# Substitutions in an antibody Fv against YhbH

The target was the ribosome hibernation protein YhbH from Flavobacteriaceae, possibly a single domain of it.

Target sequence: MQIIYEYHDVSASSSLEAIAKDKLESLQKKFNFVHRADVFFKVQNRTDDKEQICDIRLSLPGPRIFASTHAETFEAAIAETIRDLEIQLNKTKDKMGAR

Starting Fv: VH: EVQLVQSGAEVKKPGSSVKVSCKASGGSIRNLNISWVRQAPGQGLEWMGVILPKYEFTNYAQKFQGRVTITADESTSTAYMELSSLRSEDTAVYYCARALLRRPKGLAMDYWGQGTLVTVSS VL: NFMLTQPHSVSESPGKTVTISCTRSSGSIGKYSVQWYQQRPGSAPTTVIYDFNKRPSGVPDRFSGSIDSSSNSASLTISGLKTEDEADYYCQSGDDNATVAVFGGGTKLTVL

Computed backbone of the complex, before any changes:
Amino acid sequence: MQIIYEYHDVSASSSLEAIAKDKLESLQKKFNFVHRADVFFKVQNRTDDKEQICDIRLSLPGPRIFASTHAETFEAAIAETIRDLEIQLNKTKDKMGAR
Amino acid sequence: EVQLVQSGAEVKKPGSSVKVSCKASGGSIRNLNISWVRQAPGQGLEWMGVILPKYEFTNYAQKFQGRVTITADESTSTAYMELSSLRSEDTAVYYCARALLRRPKGLAMDYWGQGTLVTVSS
Amino acid sequence: NFMLTQPHSVSESPGKTVTISCTRSSGSIGKYSVQWYQQRPGSAPTTVIYDFNKRPSGVPDRFSGSIDSSSNSASLTISGLKTEDEADYYCQSGDDNATVAVFGGGTKLTVL
Repeated sequence: MQIIYEYHDVSASSSLEAIAKDKLESLQKKFNFVHRADVFFKVQNRTDDKEQICDIRLSLPGPRIFASTHAETFEAAIAETIRDLEIQLNKTKDKMGAR
Repeated sequence: EVQLVQSGAEVKKPGSSVKVSCKASGGSIRNLNISWVRQAPGQGLEWMGVILPKYEFTNYAQKFQGRVTITADESTSTAYMELSSLRSEDTAVYYCARALLRRPKGLAMDYWGQGTLVTVSS
Repeated sequence: NFMLTQPHSVSESPGKTVTISCTRSSGSIGKYSVQWYQQRPGSAPTTVIYDFNKRPSGVPDRFSGSIDSSSNSASLTISGLKTEDEADYYCQSGDDNATVAVFGGGTKLTVL
């Protein structure tokens, strides 16, 4: 799987990339039709706390899928975004099987 | 502050297509997520889809999948919604709105265009 | 896939309080942000509540929002009703796909 990382107001981090890559490769083992992930790490200020954001766009046969999570840590944002993508991928796999 | 100005009313025949424009002022369209919502006469609001230009990503309501195409042109700061294979039940006011990704998860809308009436009649 | 169910209409007298419900058919109401939109006849919608209970600038504090986990619903409450509040009101929420929006069927508020 090809994985592209982008950073917005965040310094590049090999540790974040390693965490995301590990989870994305595990996801691809279950959903082998996924061929590309574009991973976006962002920070946004809020009135009471700093938000850490992980957005991921997956490329697959048919329409792309997307998930976005704002969390207190990037690690938490990555984990939740991957979970949301898995839910969407299960629905996509069911549609493929229902032909 | 963002303002969304839509194209004028249109009358279309069944089987044709319509393309409604939504021009943004006060910012670049690349940094604006644009949602499209329609409302048939006497009916409620119905979400059609959204474009996230920064992510080169679109998502459509299942009902419109295959008939709707949402695009953005950064050079003109304009989003477009095209609906094909028009039927009489597609007669509605079509709105664009700025969309914001929320926490908890959700797609909120705040700045709404004025609406575009599309009438489909033979 | 989920639906948001609203009463078709509600009515109440000026100065009183009305509550408009929005019941979610599946998934937890509090897991996904809820918006409320006001639409006067012939006008585009405007946002009166976002993220369950937050008011945009310029929206009077007599508009409030809440959620109730036990009934899996959100509510828009309008206190001190004025005749200008007579409008259609829509709730709106999403799901685990952050780029989805679903509207309730809408509620016509009549101020008698």

The site spanned a sheet bearing F40, K42, D55, F66 and H70, neighbouring loops, and a helix running through E80, D84, I87 and K91. Numbering is sequential along each chain. All structures and effects on binding were computed, and none has been tested experimentally.

## Heavy-chain R102Y

Relative to the starting design, heavy-chain R102Y reduced predicted binding. It removed a like-charge approach to target R46, but the tyrosine found no steady partner. Heavy-chain R103 and K105 also lost their hydrogen bonds to the target backbone at H70 and S68, so the substitution may have unsettled CDR-H3.

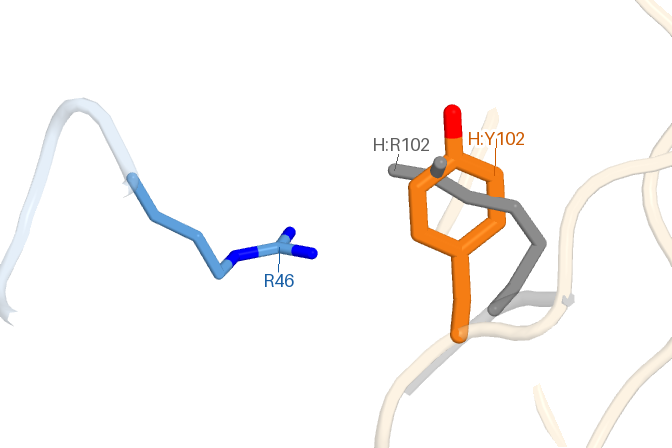
Heavy-chain R102Y near target R46, with the old side chain gray, the new one orange and the target blue. The close-ups each come from a single predicted structure, whose polar contacts are dashed; the text goes by what most predictions agree on, which may be fewer bonds.

## Heavy-chain K54Y

Carrying heavy-chain K54Y, the Fv was predicted to attach more firmly. The CDR-H2 lysine had only grazed target H8, whereas the tyrosine lay against F40, probably giving that aromatic patch a better partner. This mutant became the current lead.

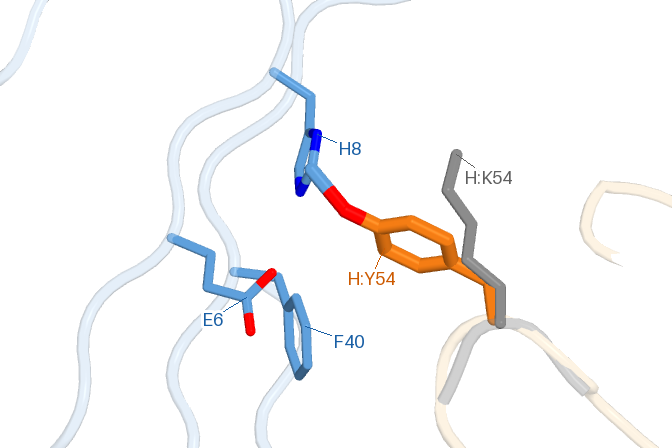
Heavy-chain K54Y with target E6, H8 and F40.

## Heavy-chain Y55L and E56R, light-chain A98S

With heavy-chain Y55L and E56R and light-chain A98S, the modelled grip loosened greatly. In the current lead, heavy-chain Y55 rested on target F40 and F66 and hydrogen-bonded to K42 and D55. Heavy-chain E56 made a backbone hydrogen bond with target R64, and light-chain A98 brushed target S68. The mutant could not be placed reliably, leaving its contacts unknown.

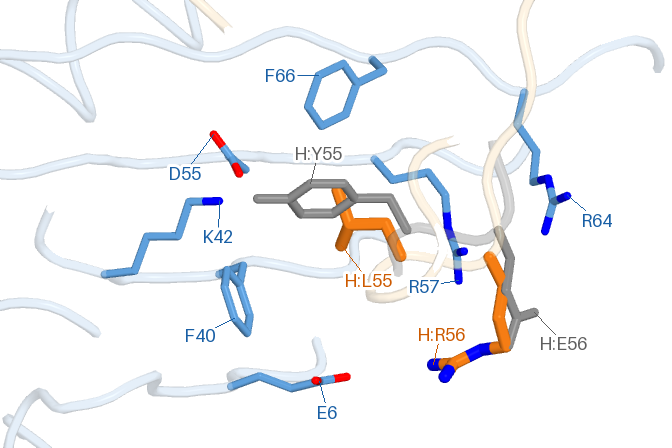
Heavy-chain Y55L and E56R with target F40, K42, D55, R64 and F66.

## Heavy-chain R103K

On this prediction, heavy-chain R103K made binding essentially no different, and it was set aside. The CDR-H3 arginine had touched target H70 and A71 and hydrogen-bonded to the H70 backbone. Lysine kept only the H70 packing, suggesting that the other contacts were dispensable.

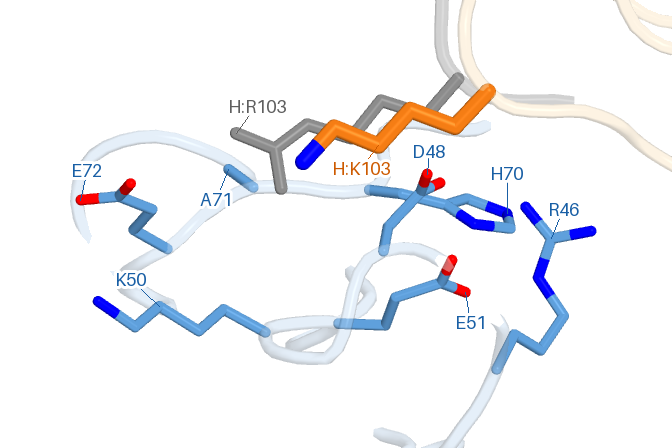
Heavy-chain R103K with target E51, H70 and A71.

## Heavy-chain Y54K and Y55F, light-chain G94S

For heavy-chain Y54K and Y55F with light-chain G94S, the computed verdict was a large loss. The restored lysine traded target F40 for H8. Phenylalanine preserved the ring packing but, lacking a hydroxyl, gave up the bonds to target K42 and D55. Light-chain position 94 made no steady contact either way. Both CDR-H2 changes plausibly contributed.

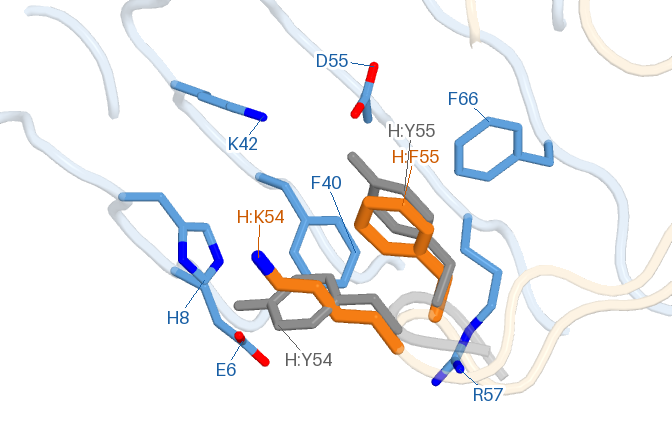
Heavy-chain Y54K and Y55F with target H8, F40, K42 and D55.

## Light-chain D95N

Light-chain D95N did essentially nothing to predicted binding. Neither side chain at this CDR-L3 position steadily engaged the target, and the current lead stood.

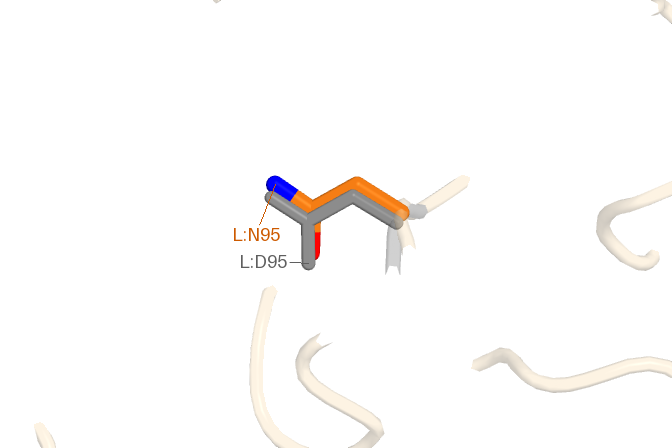
Light-chain D95N, with no target residue close enough to draw.

## Heavy-chain Y55A and K105R

Carrying heavy-chain Y55A and K105R, the Fv was expected to attach less firmly. Alanine lost the hydrogen bonds to target K42 and D55, although heavy-chain Y54 took them over. In CDR-H3, arginine kept the salt bridge to target D84 but not the lysine's bonds to S68 and T69, perhaps because its broader tip fitted poorly. The two effects could not be separated.

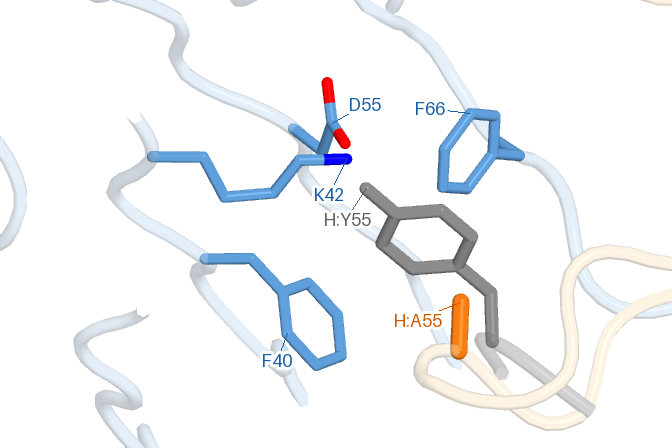
Heavy-chain Y55A with target F40, K42, D55 and F66.

## Heavy-chain R103K, light-chain D95N and D96Y

With heavy-chain R103K and light-chain D95N and D96Y, the modelled grip tightened greatly. Light-chain D96 had held a negative charge near target D84. Tyrosine instead lay along the helix against D84, I87 and Q88 and hydrogen-bonded to K91. Heavy-chain K103 formed a salt bridge with target D49, while light-chain N95 remained unengaged.

The other two substitutions had each been neutral alone, which pointed to D96Y replacing repulsion with packing, though cooperation among them was possible. All three entered the current lead.

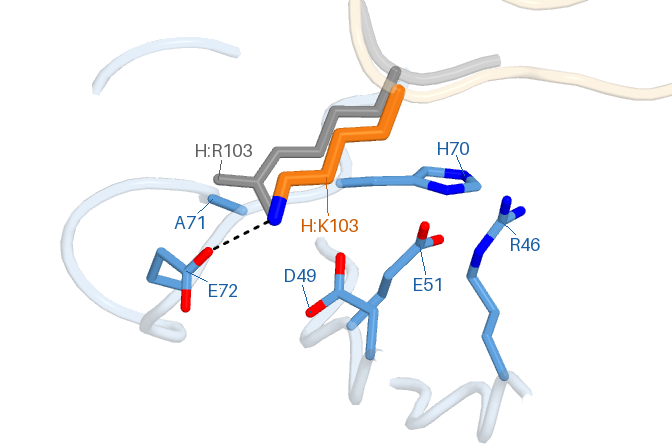
Heavy-chain R103K with target D49, E51 and H70.

## Heavy-chain E56G and K103D, light-chain Y96F

On this prediction, heavy-chain E56G and K103D with light-chain Y96F made binding much weaker. Glycine lost a salt bridge to target R64, aspartate lost the one to target D49, and phenylalanine could not hydrogen-bond to target K91. Any of these could have mattered, as could bringing a carboxylate toward an acidic patch.

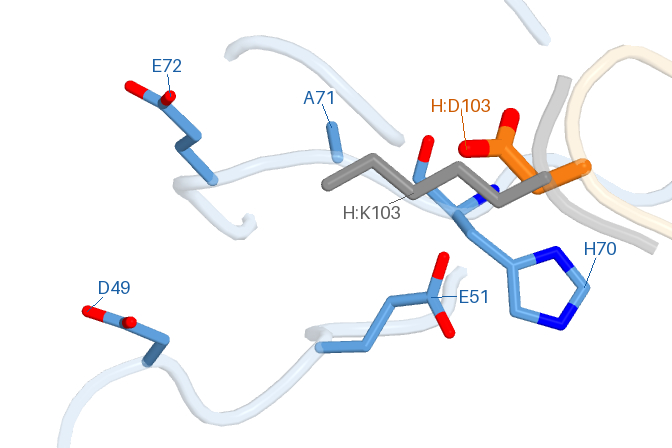
Heavy-chain K103D with target D49, E51, H70 and E72.

## Heavy-chain L52W

The computed verdict on heavy-chain L52W was a large loss. Both side chains reached target F66 from CDR-H2, but with tryptophan, heavy-chain K105 lost its bonds to target S68 and T69, and heavy-chain K103 left target H70. The extra bulk probably shifted how the Fv sat.

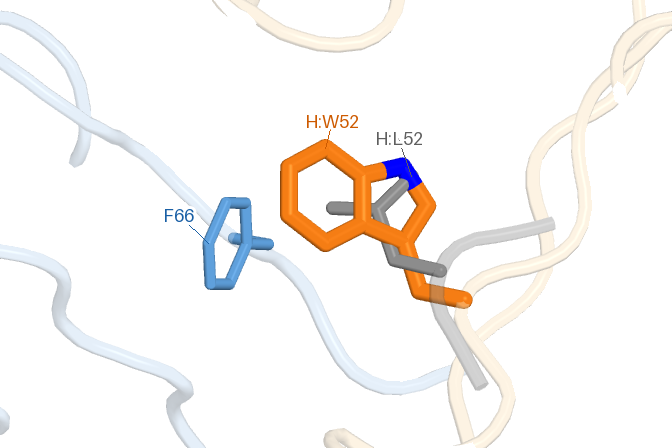
Heavy-chain L52W with target F66.

## Heavy-chain L32Y

Heavy-chain L32Y left predicted binding about where it was and was not retained. Neither CDR-H1 residue made steady target contact. Heavy-chain K105 lost packing against target T69 and E80, apparently at little cost.

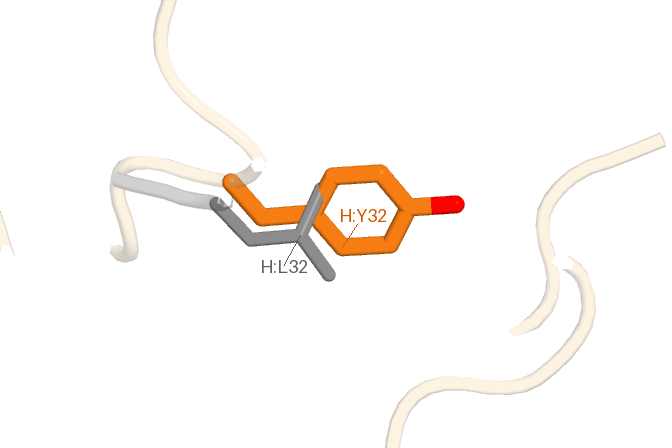
Heavy-chain L32Y, with no target residue within drawing range.

## Heavy-chain L100E

Carrying heavy-chain L100E, the Fv was predicted to attach about as firmly, so the current lead stayed. This CDR-H3 position had no steady target partner before or after, which may explain why a new charge was tolerated.

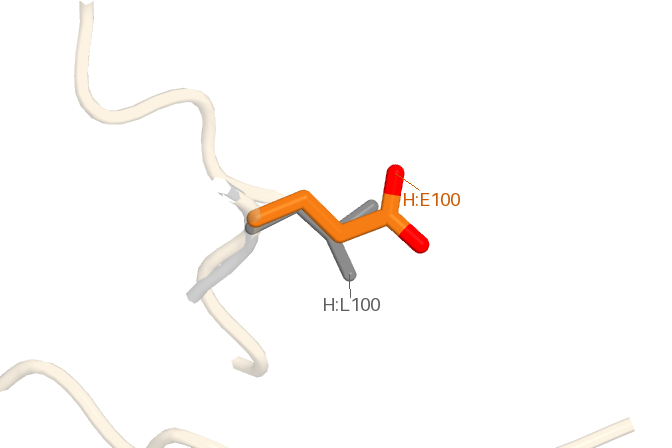
Heavy-chain L100E, with no target residue near enough to show.

## Heavy-chain Y55W and K103M

With heavy-chain Y55W and K103M, the modelled grip loosened sharply. Tryptophan spread onto target D38 and R57 but lost the hydrogen bonds to K42 and D55. Methionine stayed against target E51 and H70 without the D49 salt bridge. Broader packing seemingly could not replace the polar contacts.

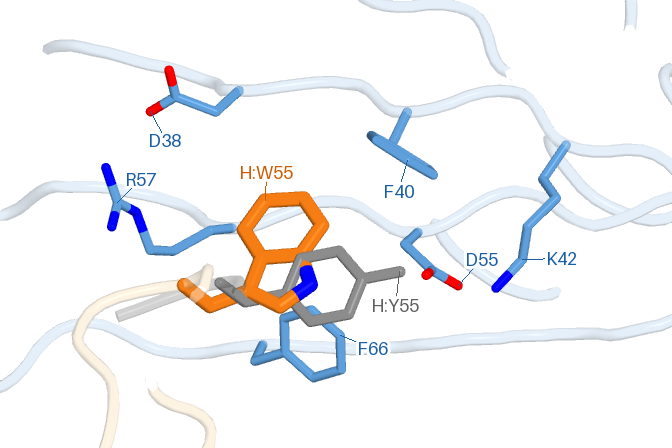
Heavy-chain Y55W with target D38, K42, D55 and R57.

## Heavy-chain L101D, light-chain Y50F and T99P

On this prediction, heavy-chain L101D with light-chain Y50F and T99P made binding far weaker. The CDR-H3 leucine had skimmed target F66, S68 and H70. Aspartate paired with target K42 but approached D55, a possible source of repulsion. The light-chain framework position 50 remained out of contact, and proline kept the threonine's contact with target F66, though it may have constrained CDR-L3. No single cause was isolated.

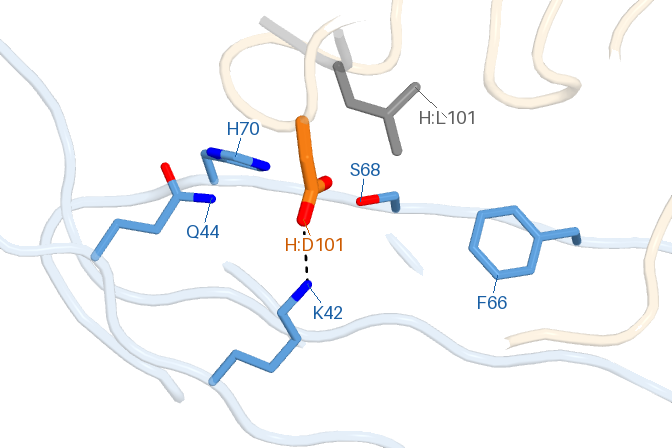
Heavy-chain L101D with target K42, F66, S68 and H70.

## Heavy-chain P53I and L101F

For heavy-chain P53I and L101F, the computed verdict was a gain. Phenylalanine settled against target F66, S68 and H70, which leucine had scarcely reached. Heavy-chain position 53 made no steady contact either way. Better filling was a plausible explanation, although removing the proline could have helped CDR-H2 indirectly. Both substitutions joined the current lead.

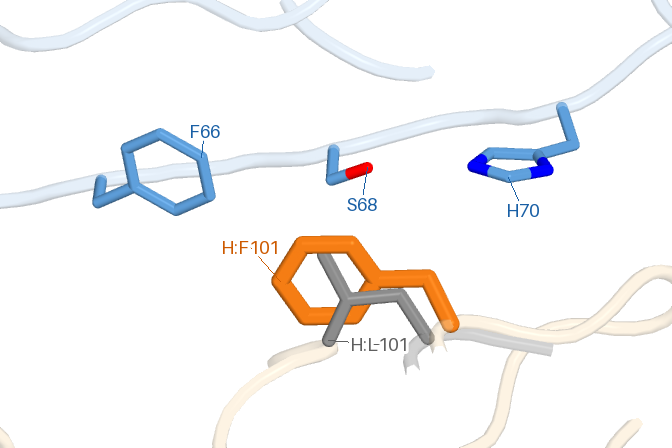
Heavy-chain L101F with target F66, S68 and H70.

## Heavy-chain F101Y, light-chain Y96L

Together, heavy-chain F101Y and light-chain Y96L greatly reduced predicted binding. The new tyrosine held target F66 but lost S68 and H70, while leucine stayed on the target helix without the K91 hydrogen bond. Salt bridges from CDR-H3 to target D49 and E80 also disappeared, and either substitution could have been responsible.

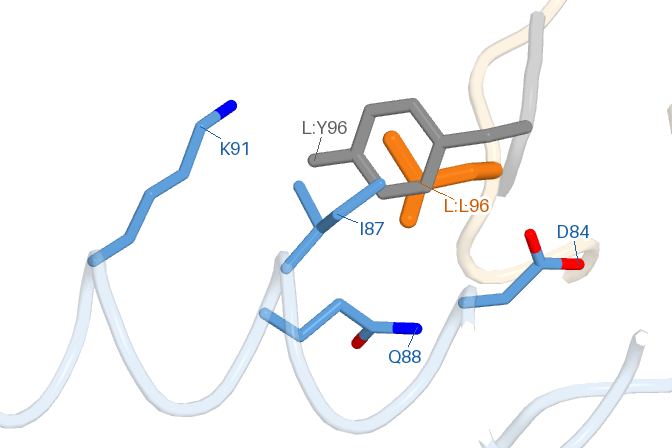
Light-chain Y96L with target D84, I87, Q88 and K91.

## Heavy-chain Y55W and F101Y

Carrying heavy-chain Y55W and F101Y, the Fv was expected to attach far less firmly. Tryptophan again forfeited the bonds to target K42 and D55, whereas tyrosine this time kept the phenylalanine's contacts. That cast suspicion on the tryptophan without clearing its partner.

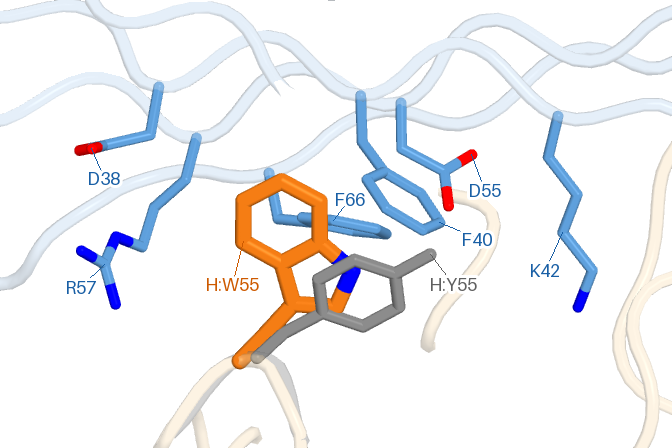
Heavy-chain Y55W with target F40, K42, D55 and F66.

## Heavy-chain K105Y, light-chain K54Y and Y96F

With heavy-chain K105Y and light-chain K54Y and Y96F, the modelled grip loosened greatly. Heavy-chain K105 had linked target S68, T69, E80 and D84, whereas tyrosine merely leaned on D84. In CDR-L2, light-chain position 54 lost a salt bridge to target D48, and the phenylalanine touched target K91 without hydrogen-bonding. Each removed polar contacts, so the blame may have been shared.

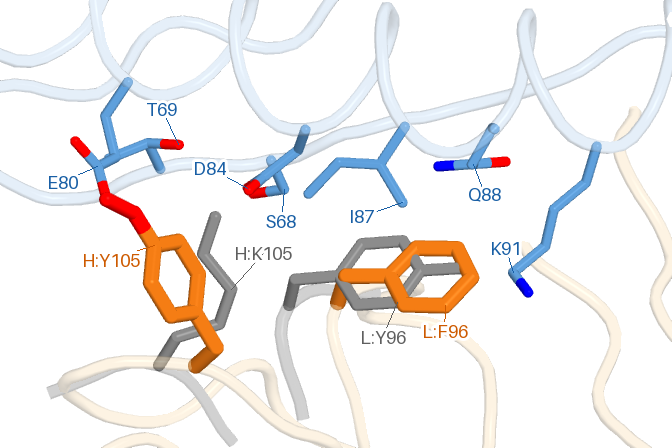
Heavy-chain K105Y and light-chain Y96F with target S68, T69, E80, D84, I87 and K91.

## The combined substitutions

The best design carried heavy-chain P53I, K54Y, L101F and R103K with light-chain D95N and D96Y. It was predicted to bind far better than the start, with a confidently modelled interface.

Final Fv: VH: EVQLVQSGAEVKKPGSSVKVSCKASGGSIRNLNISWVRQAPGQGLEWMGVILIYYEFTNYAQKFQGRVTITADESTSTAYMELSSLRSEDTAVYYCARALFRKPKGLAMDYWGQGTLVTVSS VL: NFMLTQPHSVSESPGKTVTISCTRSSGSIGKYSVQWYQQRPGSAPTTVIYDFNKRPSGVPDRFSGSIDSSSNSASLTISGLKTEDEADYYCQSGNYNATVAVFGGGTKLTVL

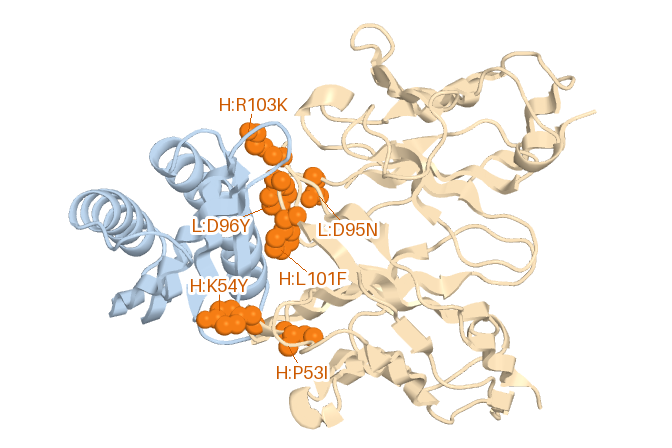
The final complex, with the target pale blue, the Fv pale orange and the substituted side chains as orange spheres.

## What this target wants from a binder

On the sheet, the predictions favored aromatic cover for target F40 and F66, supplied by heavy-chain Y54, Y55, F101 and the unchanged F57, with leucine preferred over tryptophan at heavy-chain position 52. Heavy-chain Y55 combined packing with hydrogen bonds to target K42 and D55. Every mutant replacing it fared worse, though each carried other substitutions.

Around the acidic patches, the models favored a positive side chain at heavy-chain position 103 and lysine at 105, where it joined the target's strand and helix. Along that helix they preferred light-chain Y96, whose ring met target I87 and whose hydroxyl could reach K91.

The predictions argued against acids facing target acids and against trading hydrogen bonds or salt bridges for bulk, mostly on the evidence of combined substitutions. They also favored keeping heavy-chain R102 over tyrosine, so relieving a like-charge approach looked promising only where the replacement made contacts of its own.